# Designing a minibinder for a FeoA-like domain

An arginine on one of the target's helices is the landmark of this site, its long, positively charged side chain lying beside a patch of leucines. The target is the ferrous iron transporter FeoA-like domain-containing protein from the Terrabacteria group, and the binder is a helical minibinder of 92 residues. All structures and binding outcomes here come from a model, and none is measured.

Target sequence: MNYLYEICPGQRAKVRNVNAPASLRQRLLDLGLVPDTVIECVGRSPGGDPSAYLIRGAVIALRRKDCGGITVWPD

Starting binder sequence: SPEEEAKNAEYPAKSQVLMKRASRALDEADASDDPDELEDIIEELEDILDEFEALMERFRGDPSYRTLAWLYNGVEMQREIVAEALAAAEAQ

Folding the sequences together gives this model.
């Protein structure tokens, strides 16, 4: 599939578009989340959301609601 | 031991409650441009972060600590975003 939230822990994907609200988008860009960056899901909270993502050495937890517009290239 | 069993049950239950509270607070922030409401939401997020911190300290040295730290950092980033929204609302 084509969305960041579809990858499971241990899976990696290449970012296609970083569609997010402006303040969140800017913080993700500051972490280096730009198109063609490899991003990895490294875990999930016990309730299944949010998921934690590794972005250029930093780990950040994102709710599906917040990252739902971030797309990835299909495998 | 009963104490370790209670501790192990505490992590998934408390982390889920804290994240549900955080998600509700963030949804309220998304729907608000009222400085008084945004201040109350920031206070709730700060209370949630304090509870995460206490939970992290209890689980220091446990594998669950890493997940708790990820959750803490995510909520802290969102609190900062709400603080920016408060500043914008106060400028109105």
């Amino acid at each position: 599939m084509n969305y960041l939230y579809e990858i499971c822990p241990g899976q990696r994907a290449k970012v296609r578009n970083v569609n997010a609200p402006a303040s969140l988008r800017q913080r993700l860009l500051d972490l280096g989340l730009v198109p063609d960056t490899v991003i990895e899901c490294v875990g999930r909270s016990p309730g299944g959301d949010p998921s934690a993502y590794l972005i250029r050495g930093a780990v950040i937890a994102l709710r599906r609601k917040d990252c739902g517009g971030i797309t990835v290239w299909p495998d | 031991s009963p104490e370790e069993e209670a501790k192990n049950a505490e992590y998934p239950a408390k982390s889920q409650v804290l994240m549900k509270r955080a998600s509700r607070a963030l949804d309220e922030a998304d729907a608000s441009d009222d400085p008084d409401e945004l201040e109350d939401i920031i206070e709730e997020l700060e209370d949630i972060l304090d509870e995460f911190e206490a939970l992290m300290e209890r689980f220091r040295g446990d594998p669950s600590y890493r997940t708790l730290a990820w959750l803490y950092n995510g909520v802290e980033m969102q609190r900062e975003i709400v603080a920016e929204a408060l500043a914008a609302a106060e400028a109105q």

The binder's helix 3 runs from the target's strands to that arginine, Arg27, while its helix 1 follows the target's loops from Pro46 to Arg63. Each variant is made from the baseline, the best design so far, and compared with it. The starting design is the first baseline.

## The target's strands and neighbouring loops

What happens with tyrosine in place of the binder's Trp70?

Result: The variant underperforms the baseline in silico by a wide margin. In helix 3, tryptophan covers the target's Gly43, Ala52 and Val59. Tyrosine keeps the latter two, trades Gly43 for Val42 and gains a backbone-to-backbone hydrogen bond with the target's Ala61. These contacts look reasonable and do not explain the drop.

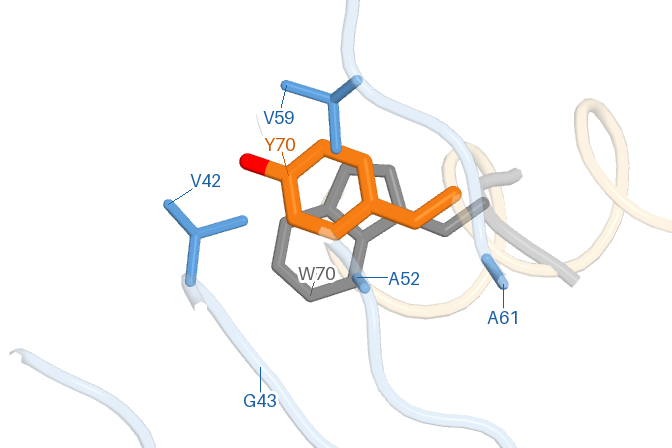
Tyrosine in place of the binder's Trp70, near the target's Val42, Gly43, Ala52, Val59 and Ala61, with the old side chain gray, the new one orange and target residues blue. Throughout, dashed lines are the polar contacts of just the one model drawn; the text counts only contacts that most of the models share.

How does the binder fare with serine in place of both Tyr11 and Asp27?

Result: It underperforms badly in silico. In the baseline's helix 1, Tyr11 rests against the target's Pro46, and Asp27 forms salt bridges with the target's Arg63 and Lys65. The variant cannot be placed reliably on the target. Serine offers neither a ring nor a negative charge, and either loss could be responsible.

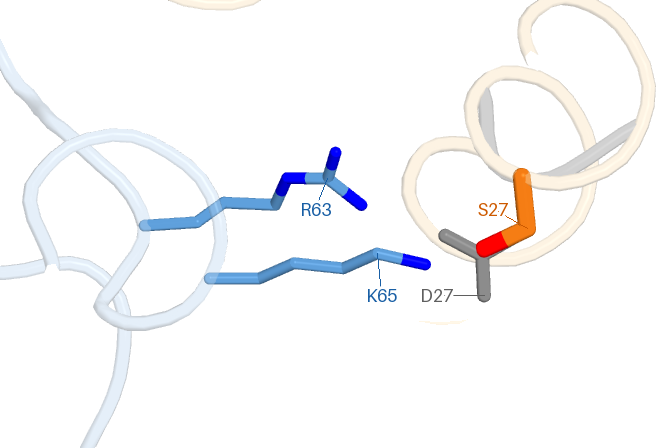
Serine in place of the binder's Asp27, laid onto the earlier design's pose beside the target's Arg63 and Lys65.

What does threonine do in place of the binder's Ser23?

Result: In silico, this variant plainly underperforms. The helix 1 serine makes a backbone hydrogen bond with the target's Arg63, whereas threonine only grazes that residue. A branched side chain may shift the local fit enough to lose the bond.

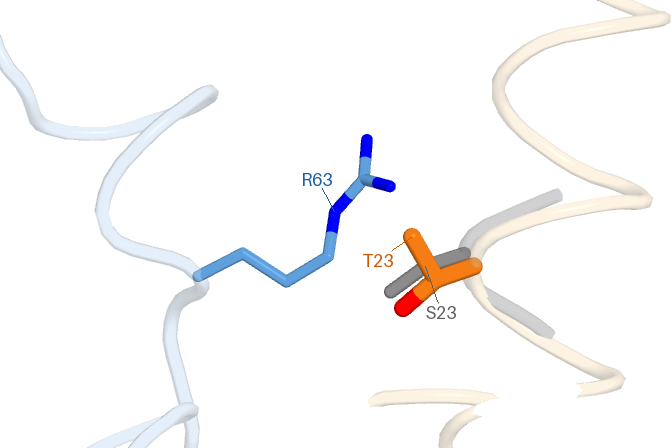
Threonine in place of the binder's Ser23, with the target's Arg63.

What follows from leucine in place of the binder's Tyr11, together with isoleucine in place of Leu71?

Result: The pair heavily underperforms the baseline in silico. Leu11 loses tyrosine's hold on the target's Pro46. In helix 3, Leu71 lies against the target's Ser45 and Pro50, but isoleucine only brushes the target's Ala61. The binder's Gln16 also leaves the target's Pro46 and Gly47, and its Asp27 loses the salt bridge to Arg63. Although the binder's Trp70 gains a backbone hydrogen bond with Ala61, helix 1 appears to loosen, and the blame cannot be divided between the mutations.

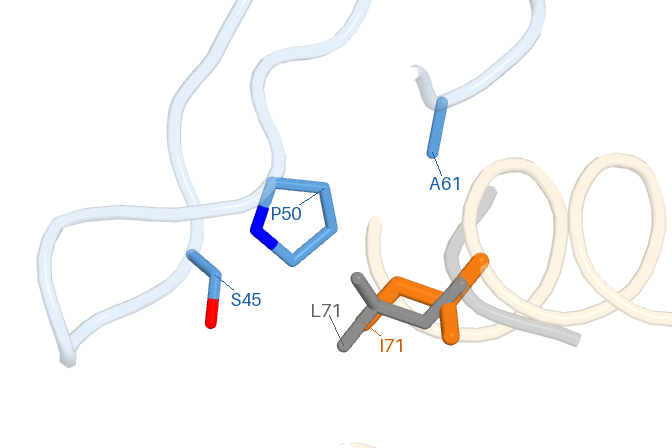
Isoleucine in place of the binder's Leu71, with the target's Ser45, Pro50 and Ala61.

And phenylalanine in place of the binder's Leu71, with valine in place of Met77?

Result: This combination also underperforms greatly in silico. Phe71 leaves the target's Pro50 and spreads over Gly43, Arg44, Ser45 and Ala52, while the binder's Trp70 loses Gly43 and Ala52, suggesting that the rings compete for space. Val77, shorter than methionine, keeps the target's Arg27 and Ile60 but misses Leu24. The binder's Tyr11 also lets go of Pro46. New polar links, from the binder's Asp30 to the target's Arg63 and from its Gln78 to the target's Ala61 backbone, evidently do not compensate.

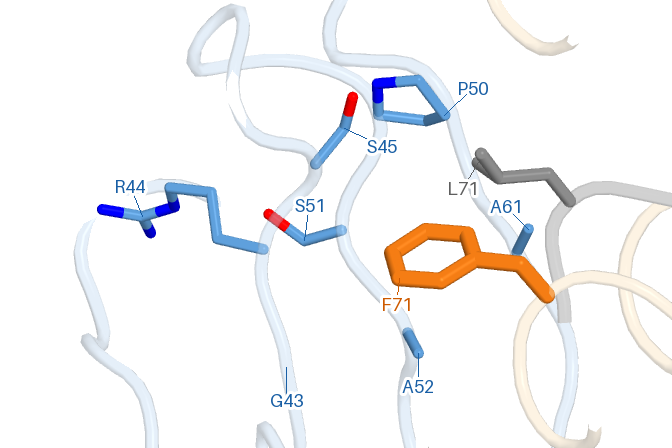
Phenylalanine in place of the binder's Leu71, among the target's Gly43, Arg44, Ser45, Pro50 and Ala52.

## Around the target's Arg27

What is the effect of aspartate in place of the binder's Glu80?

Result: The variant performs about level with the baseline in silico and is not adopted. Glu80, in helix 3, forms a salt bridge with the target's Arg27, which the shorter aspartate hardly reaches. That bridge therefore seems dispensable, at least while a negative charge stays nearby.

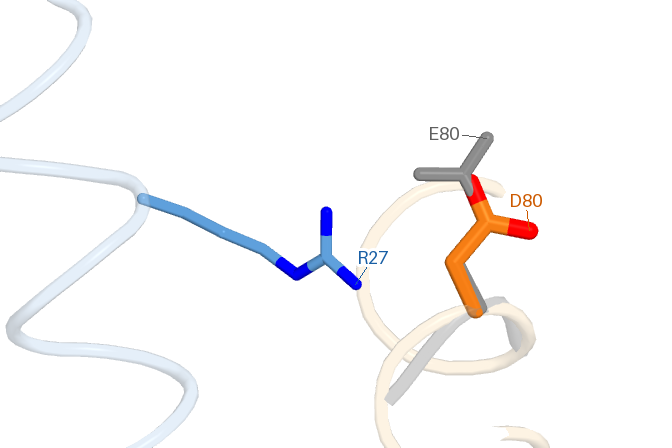
Aspartate in place of the binder's Glu80, with the target's Arg27.

What about alanine in place of the binder's Leu26, plus leucine in place of Glu80?

Result: Together they underperform sharply in silico. The baseline sets Leu26 of helix 1 against the target's Arg63 and pairs Glu80 with the target's Arg27. For the variant, the model settles on no trustworthy arrangement. Lost nonpolar surface beside one arginine and lost charge beside the other are both plausible causes.

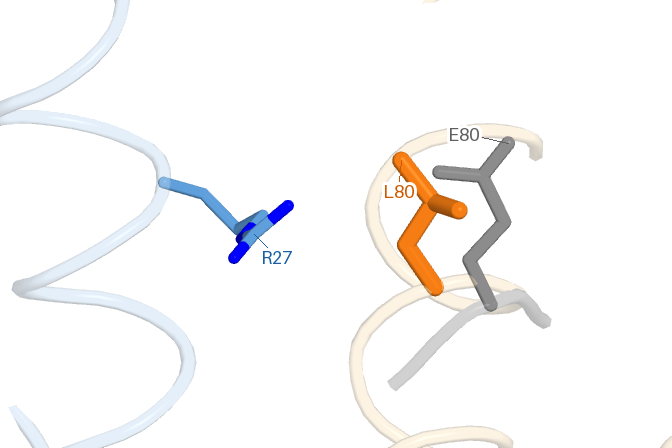
Leucine in place of the binder's Glu80, with the target's Arg27.

How does glycine do in place of the binder's Glu84?

Result: It underperforms by a large margin in silico. Glutamate, late in helix 3, hydrogen-bonds to the target's Ser23 and forms a salt bridge with its Arg27. Glycine keeps no lasting contact with the target. The missing polar links probably matter, and glycine's flexibility may also weaken the helix.

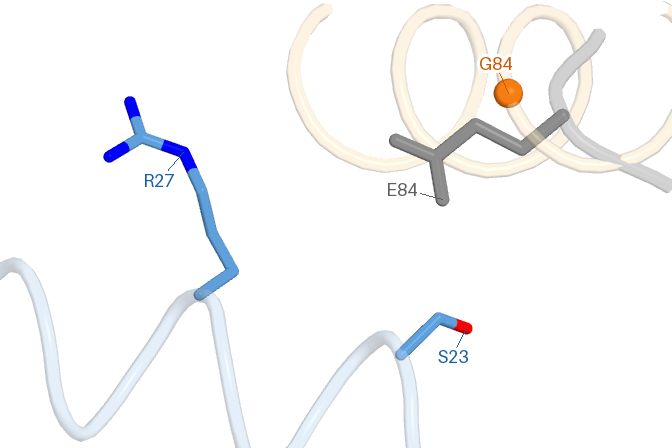
Glycine in place of the binder's Glu84, with the target's Ser23 and Arg27.

What comes of proline in place of the binder's Ile81, alongside tyrosine in place of Glu84?

Result: The double variant severely underperforms in silico. Ile81 normally nestles against the target's Ser23, Leu24 and Arg27, with Glu84 bonding alongside, but the variant has no dependable predicted position. Proline tends to disrupt a helix and tyrosine cannot form the salt bridge, so either mutation could account for this.

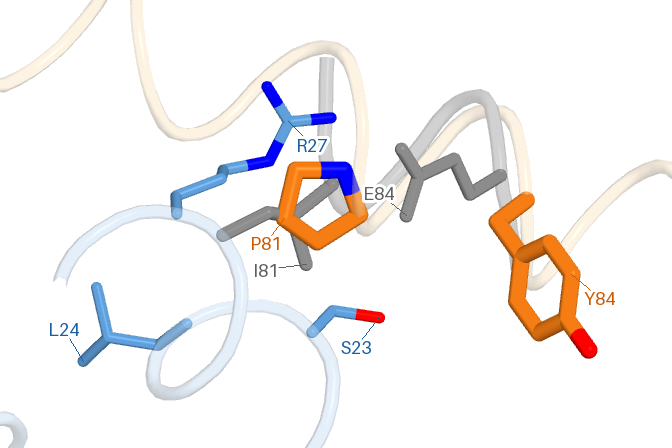
Proline in place of the binder's Ile81 and tyrosine in place of Glu84, laid onto the earlier design's pose by the target's Ser23, Leu24 and Arg27.

What happens with arginine in place of the binder's Glu80?

Result: In silico, the variant underperforms the baseline by far. A salt bridge to the target's Arg27 gives way to two positive charges in close proximity. Since aspartate is tolerated here without the bridge, repulsion is a likelier cause than the lost bridge alone.

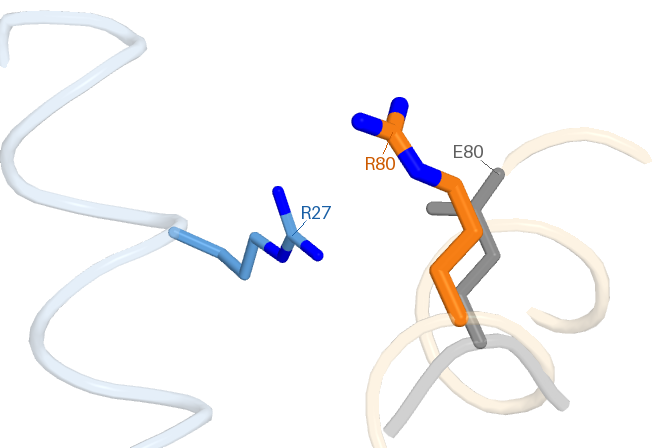
Arginine in place of the binder's Glu80, with the target's Arg27.

## The target's leucine patch and flanking loops

How does methionine fare in place of the binder's Ile81?

Result: This mutation strongly underperforms in silico. Methionine meets the same target residues as isoleucine, namely Ser23, Leu24 and Arg27, so the contacts leave the result unexplained. The compact, branched isoleucine may simply fit better than a long, flexible chain.

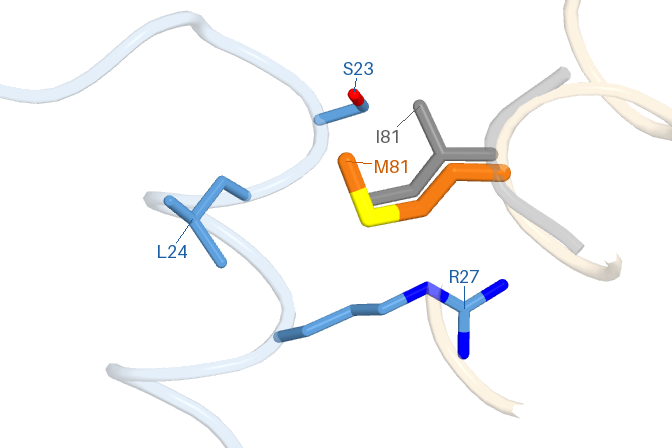
Methionine in place of the binder's Ile81, with the target's Ser23, Leu24 and Arg27.

What does leucine do in place of the binder's Gln16?

Result: The variant underperforms in silico, and the gap is large. Glutamine in helix 1 lies along the target's Pro46 and Gly47, while leucine makes only glancing contact with Gly47. A slender side chain with a polar tip may suit this loop better than a forked, greasy one.

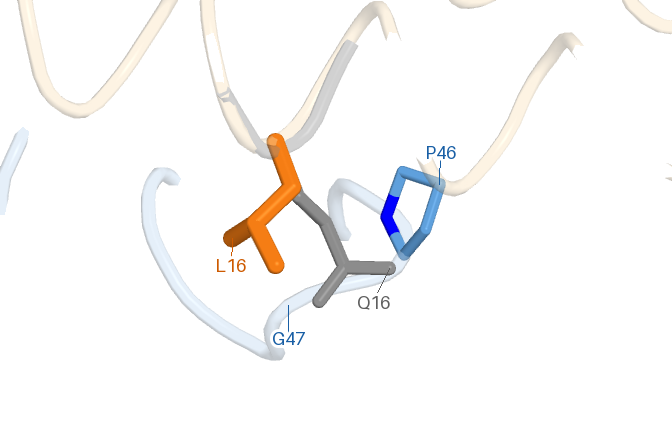
Leucine in place of the binder's Gln16, with the target's Pro46 and Gly47.

What about lysine in place of the binder's Ser23, with phenylalanine in place of Leu26?

Result: These mutations greatly underperform in silico. Both original residues engage the target's Arg63, serine through a backbone hydrogen bond and leucine through nonpolar contact. The model cannot locate the variant with any certainty. Lysine brings positive charge toward the target's Arg63 and Lys65, and both replacements add bulk, but their effects cannot be separated.

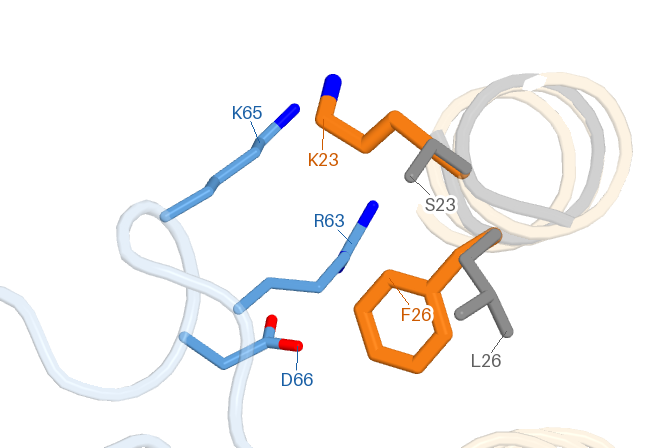
Lysine in place of the binder's Ser23 and phenylalanine in place of Leu26, laid onto the earlier design's pose near the target's Arg63, Lys65 and Asp66.

What follows from tryptophan in place of both Gln16 and Met77 of the binder?

Result: The design underperforms drastically in silico. In the baseline, Gln16 follows the target's Pro46 and Gly47, and Met77 reaches among its Leu24, Arg27 and Ile60. No convincing complex emerges for the variant. A rigid double ring may be too large at either position, or at both.

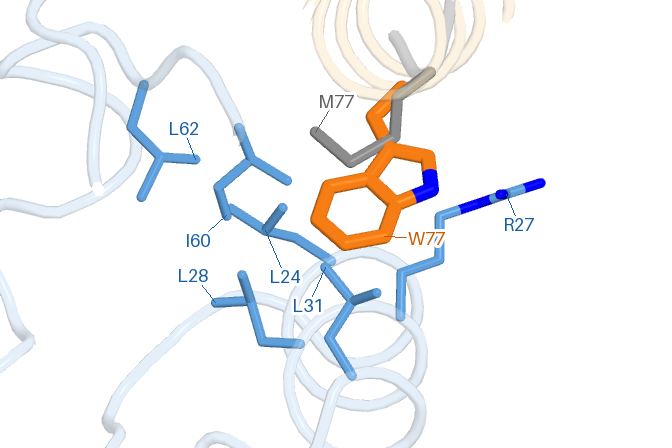
Tryptophan in place of the binder's Met77, near the target's Leu24, Arg27, Leu28 and Ile60.

What is the effect of glutamate in place of the binder's Asp30?

Result: It neither outperforms nor underperforms appreciably in silico, so the baseline remains the starting design. Aspartate in helix 1 only skims the target's Arg63 and Lys65, whereas the longer glutamate forms a salt bridge with Lys65. At the edge of an interface, competition from water may leave such a pair with little net value.

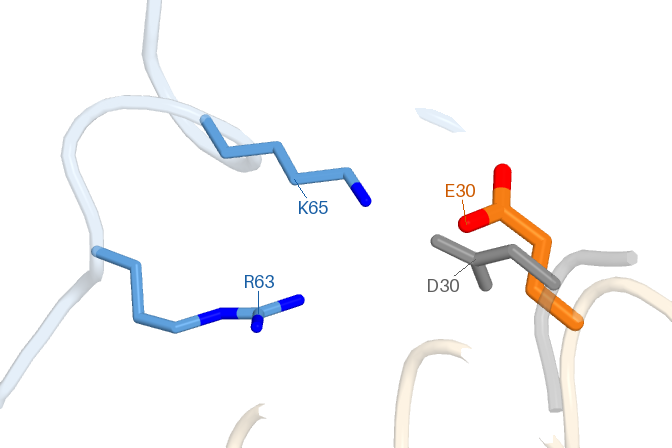
Glutamate in place of the binder's Asp30, with the target's Arg63 and Lys65.

## The strand surface around the target's Ala52

What happens with alanine in place of the binder's Trp70?

Result: The variant outperforms the baseline in silico by a wide margin and becomes the new baseline. Alanine gives up the target's Gly43, keeps Ala52 and Val59, and adds Ile60 and Ala61, with a backbone-to-backbone hydrogen bond to Ala61. Nearby, the binder's Arg66 now lies against the target's Val42 and Val59, and its Asn73 hydrogen-bonds to the Val59 backbone.

Removing the ring probably lets helix 3 sit closer to the strands. Tyrosine also makes the Ala61 bond yet fares poorly, so small size is a better explanation than that bond alone.

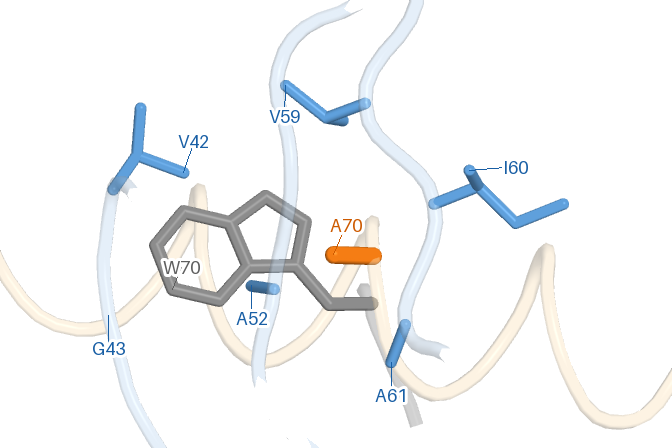
Alanine in place of the binder's Trp70, with the target's Val42, Gly43, Ala52, Val59, Ile60 and Ala61.

How does the binder fare with valine in place of Pro12 and methionine in place of Thr67?

Result: This pair clearly outperforms the Ala70 baseline in silico, and both mutations are carried forward. Valine in helix 1 keeps proline's contact with the target's Pro46. In helix 3, threonine only skirts the target's Val42 to Ser45, while methionine settles against Gly43, Arg44, Ser45 and Ala52. The binder's Gln16 loses the target's Gly47. Methionine may fill space vacated by tryptophan, and valine may alter the start of helix 1, but neither is tested alone.

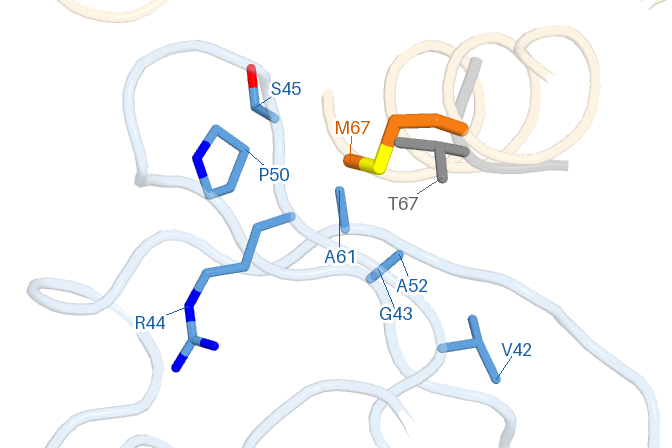
Methionine in place of the binder's Thr67, with the target's Gly43, Arg44, Ser45 and Ala52.

What comes of threonine in place of the binder's Met67, together with tryptophan in place of Ala70?

Result: In silico, the variant heavily underperforms the baseline, which stays as it is. Threonine retains only a faint contact with the target's Arg44. Tryptophan again covers the target's Gly43, Ala52 and Val59, but the contacts with Ile60 and Ala61 disappear, including the backbone bond. The binder's Arg66 loses the target's Val42, its Asn73 loses the bond to Val59, and its Gln16 shifts from the target's Pro46 to Gly47. This fits the idea that a bulky residue 70 holds the helix away, though losing methionine may contribute.

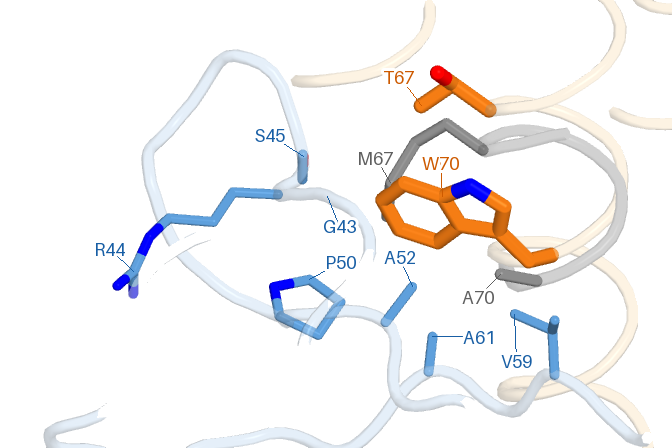
Threonine in place of the binder's Met67 and tryptophan in place of Ala70, near the target's Gly43, Arg44, Ala52, Val59 and Ala61.

## The whole interface

The best design overall has valine in place of Pro12, methionine in place of Thr67 and alanine in place of Trp70. It far outperforms the starting design in silico, and its interface is predicted with confidence.

Final binder sequence: SPEEEAKNAEYVAKSQVLMKRASRALDEADASDDPDELEDIIEELEDILDEFEALMERFRGDPSYRMLAALYNGVEMQREIVAEALAAAEAQ

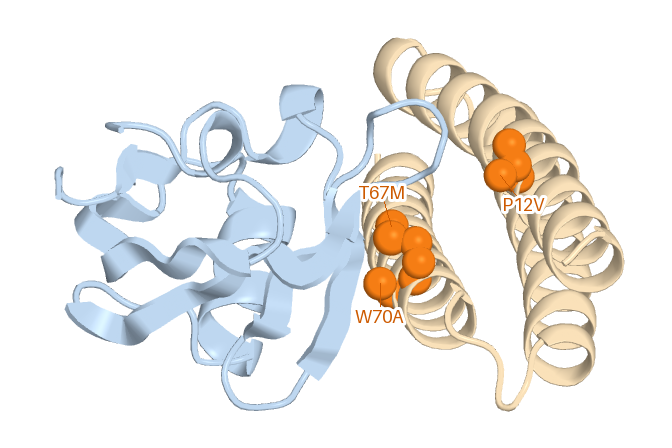
The whole final complex, with the target pale blue, the binder pale orange and the side chains that differ from the start shown as orange spheres.

## What this target wants from a binder

Against the target's strands, the predictions favor a small side chain at binder position 70, with alanine well ahead of tryptophan or tyrosine. It comes with backbone hydrogen bonds from the binder's Ala70 and Asn73 to the target's Ala61 and Val59. Met67 and Val12 are favored as a pair, and Leu71 is worth retaining, though its replacements are tested only alongside other mutations.

Around the target's Arg27, the predictions favor flexible, nonpolar Met77, branched Ile81 and acidic Glu84 on the binder, with either acid at position 80. Along the target's loops, they favor keeping the binder's Tyr11 and Gln16 by Pro46, and its small Ser23, nonpolar Leu26 and acidic Asp27 by Arg63. The evidence for Tyr11, Leu26, Asp27 and Met77 likewise comes only from paired mutations.

The predictions argue against positive charge facing the target's arginines, glycine or proline in the contacting stretch of helix 3, and added bulk where the helices approach the target closely. An extra salt bridge at the rim brings no clear predicted gain, whereas a closer fit to the strands accompanies the largest one.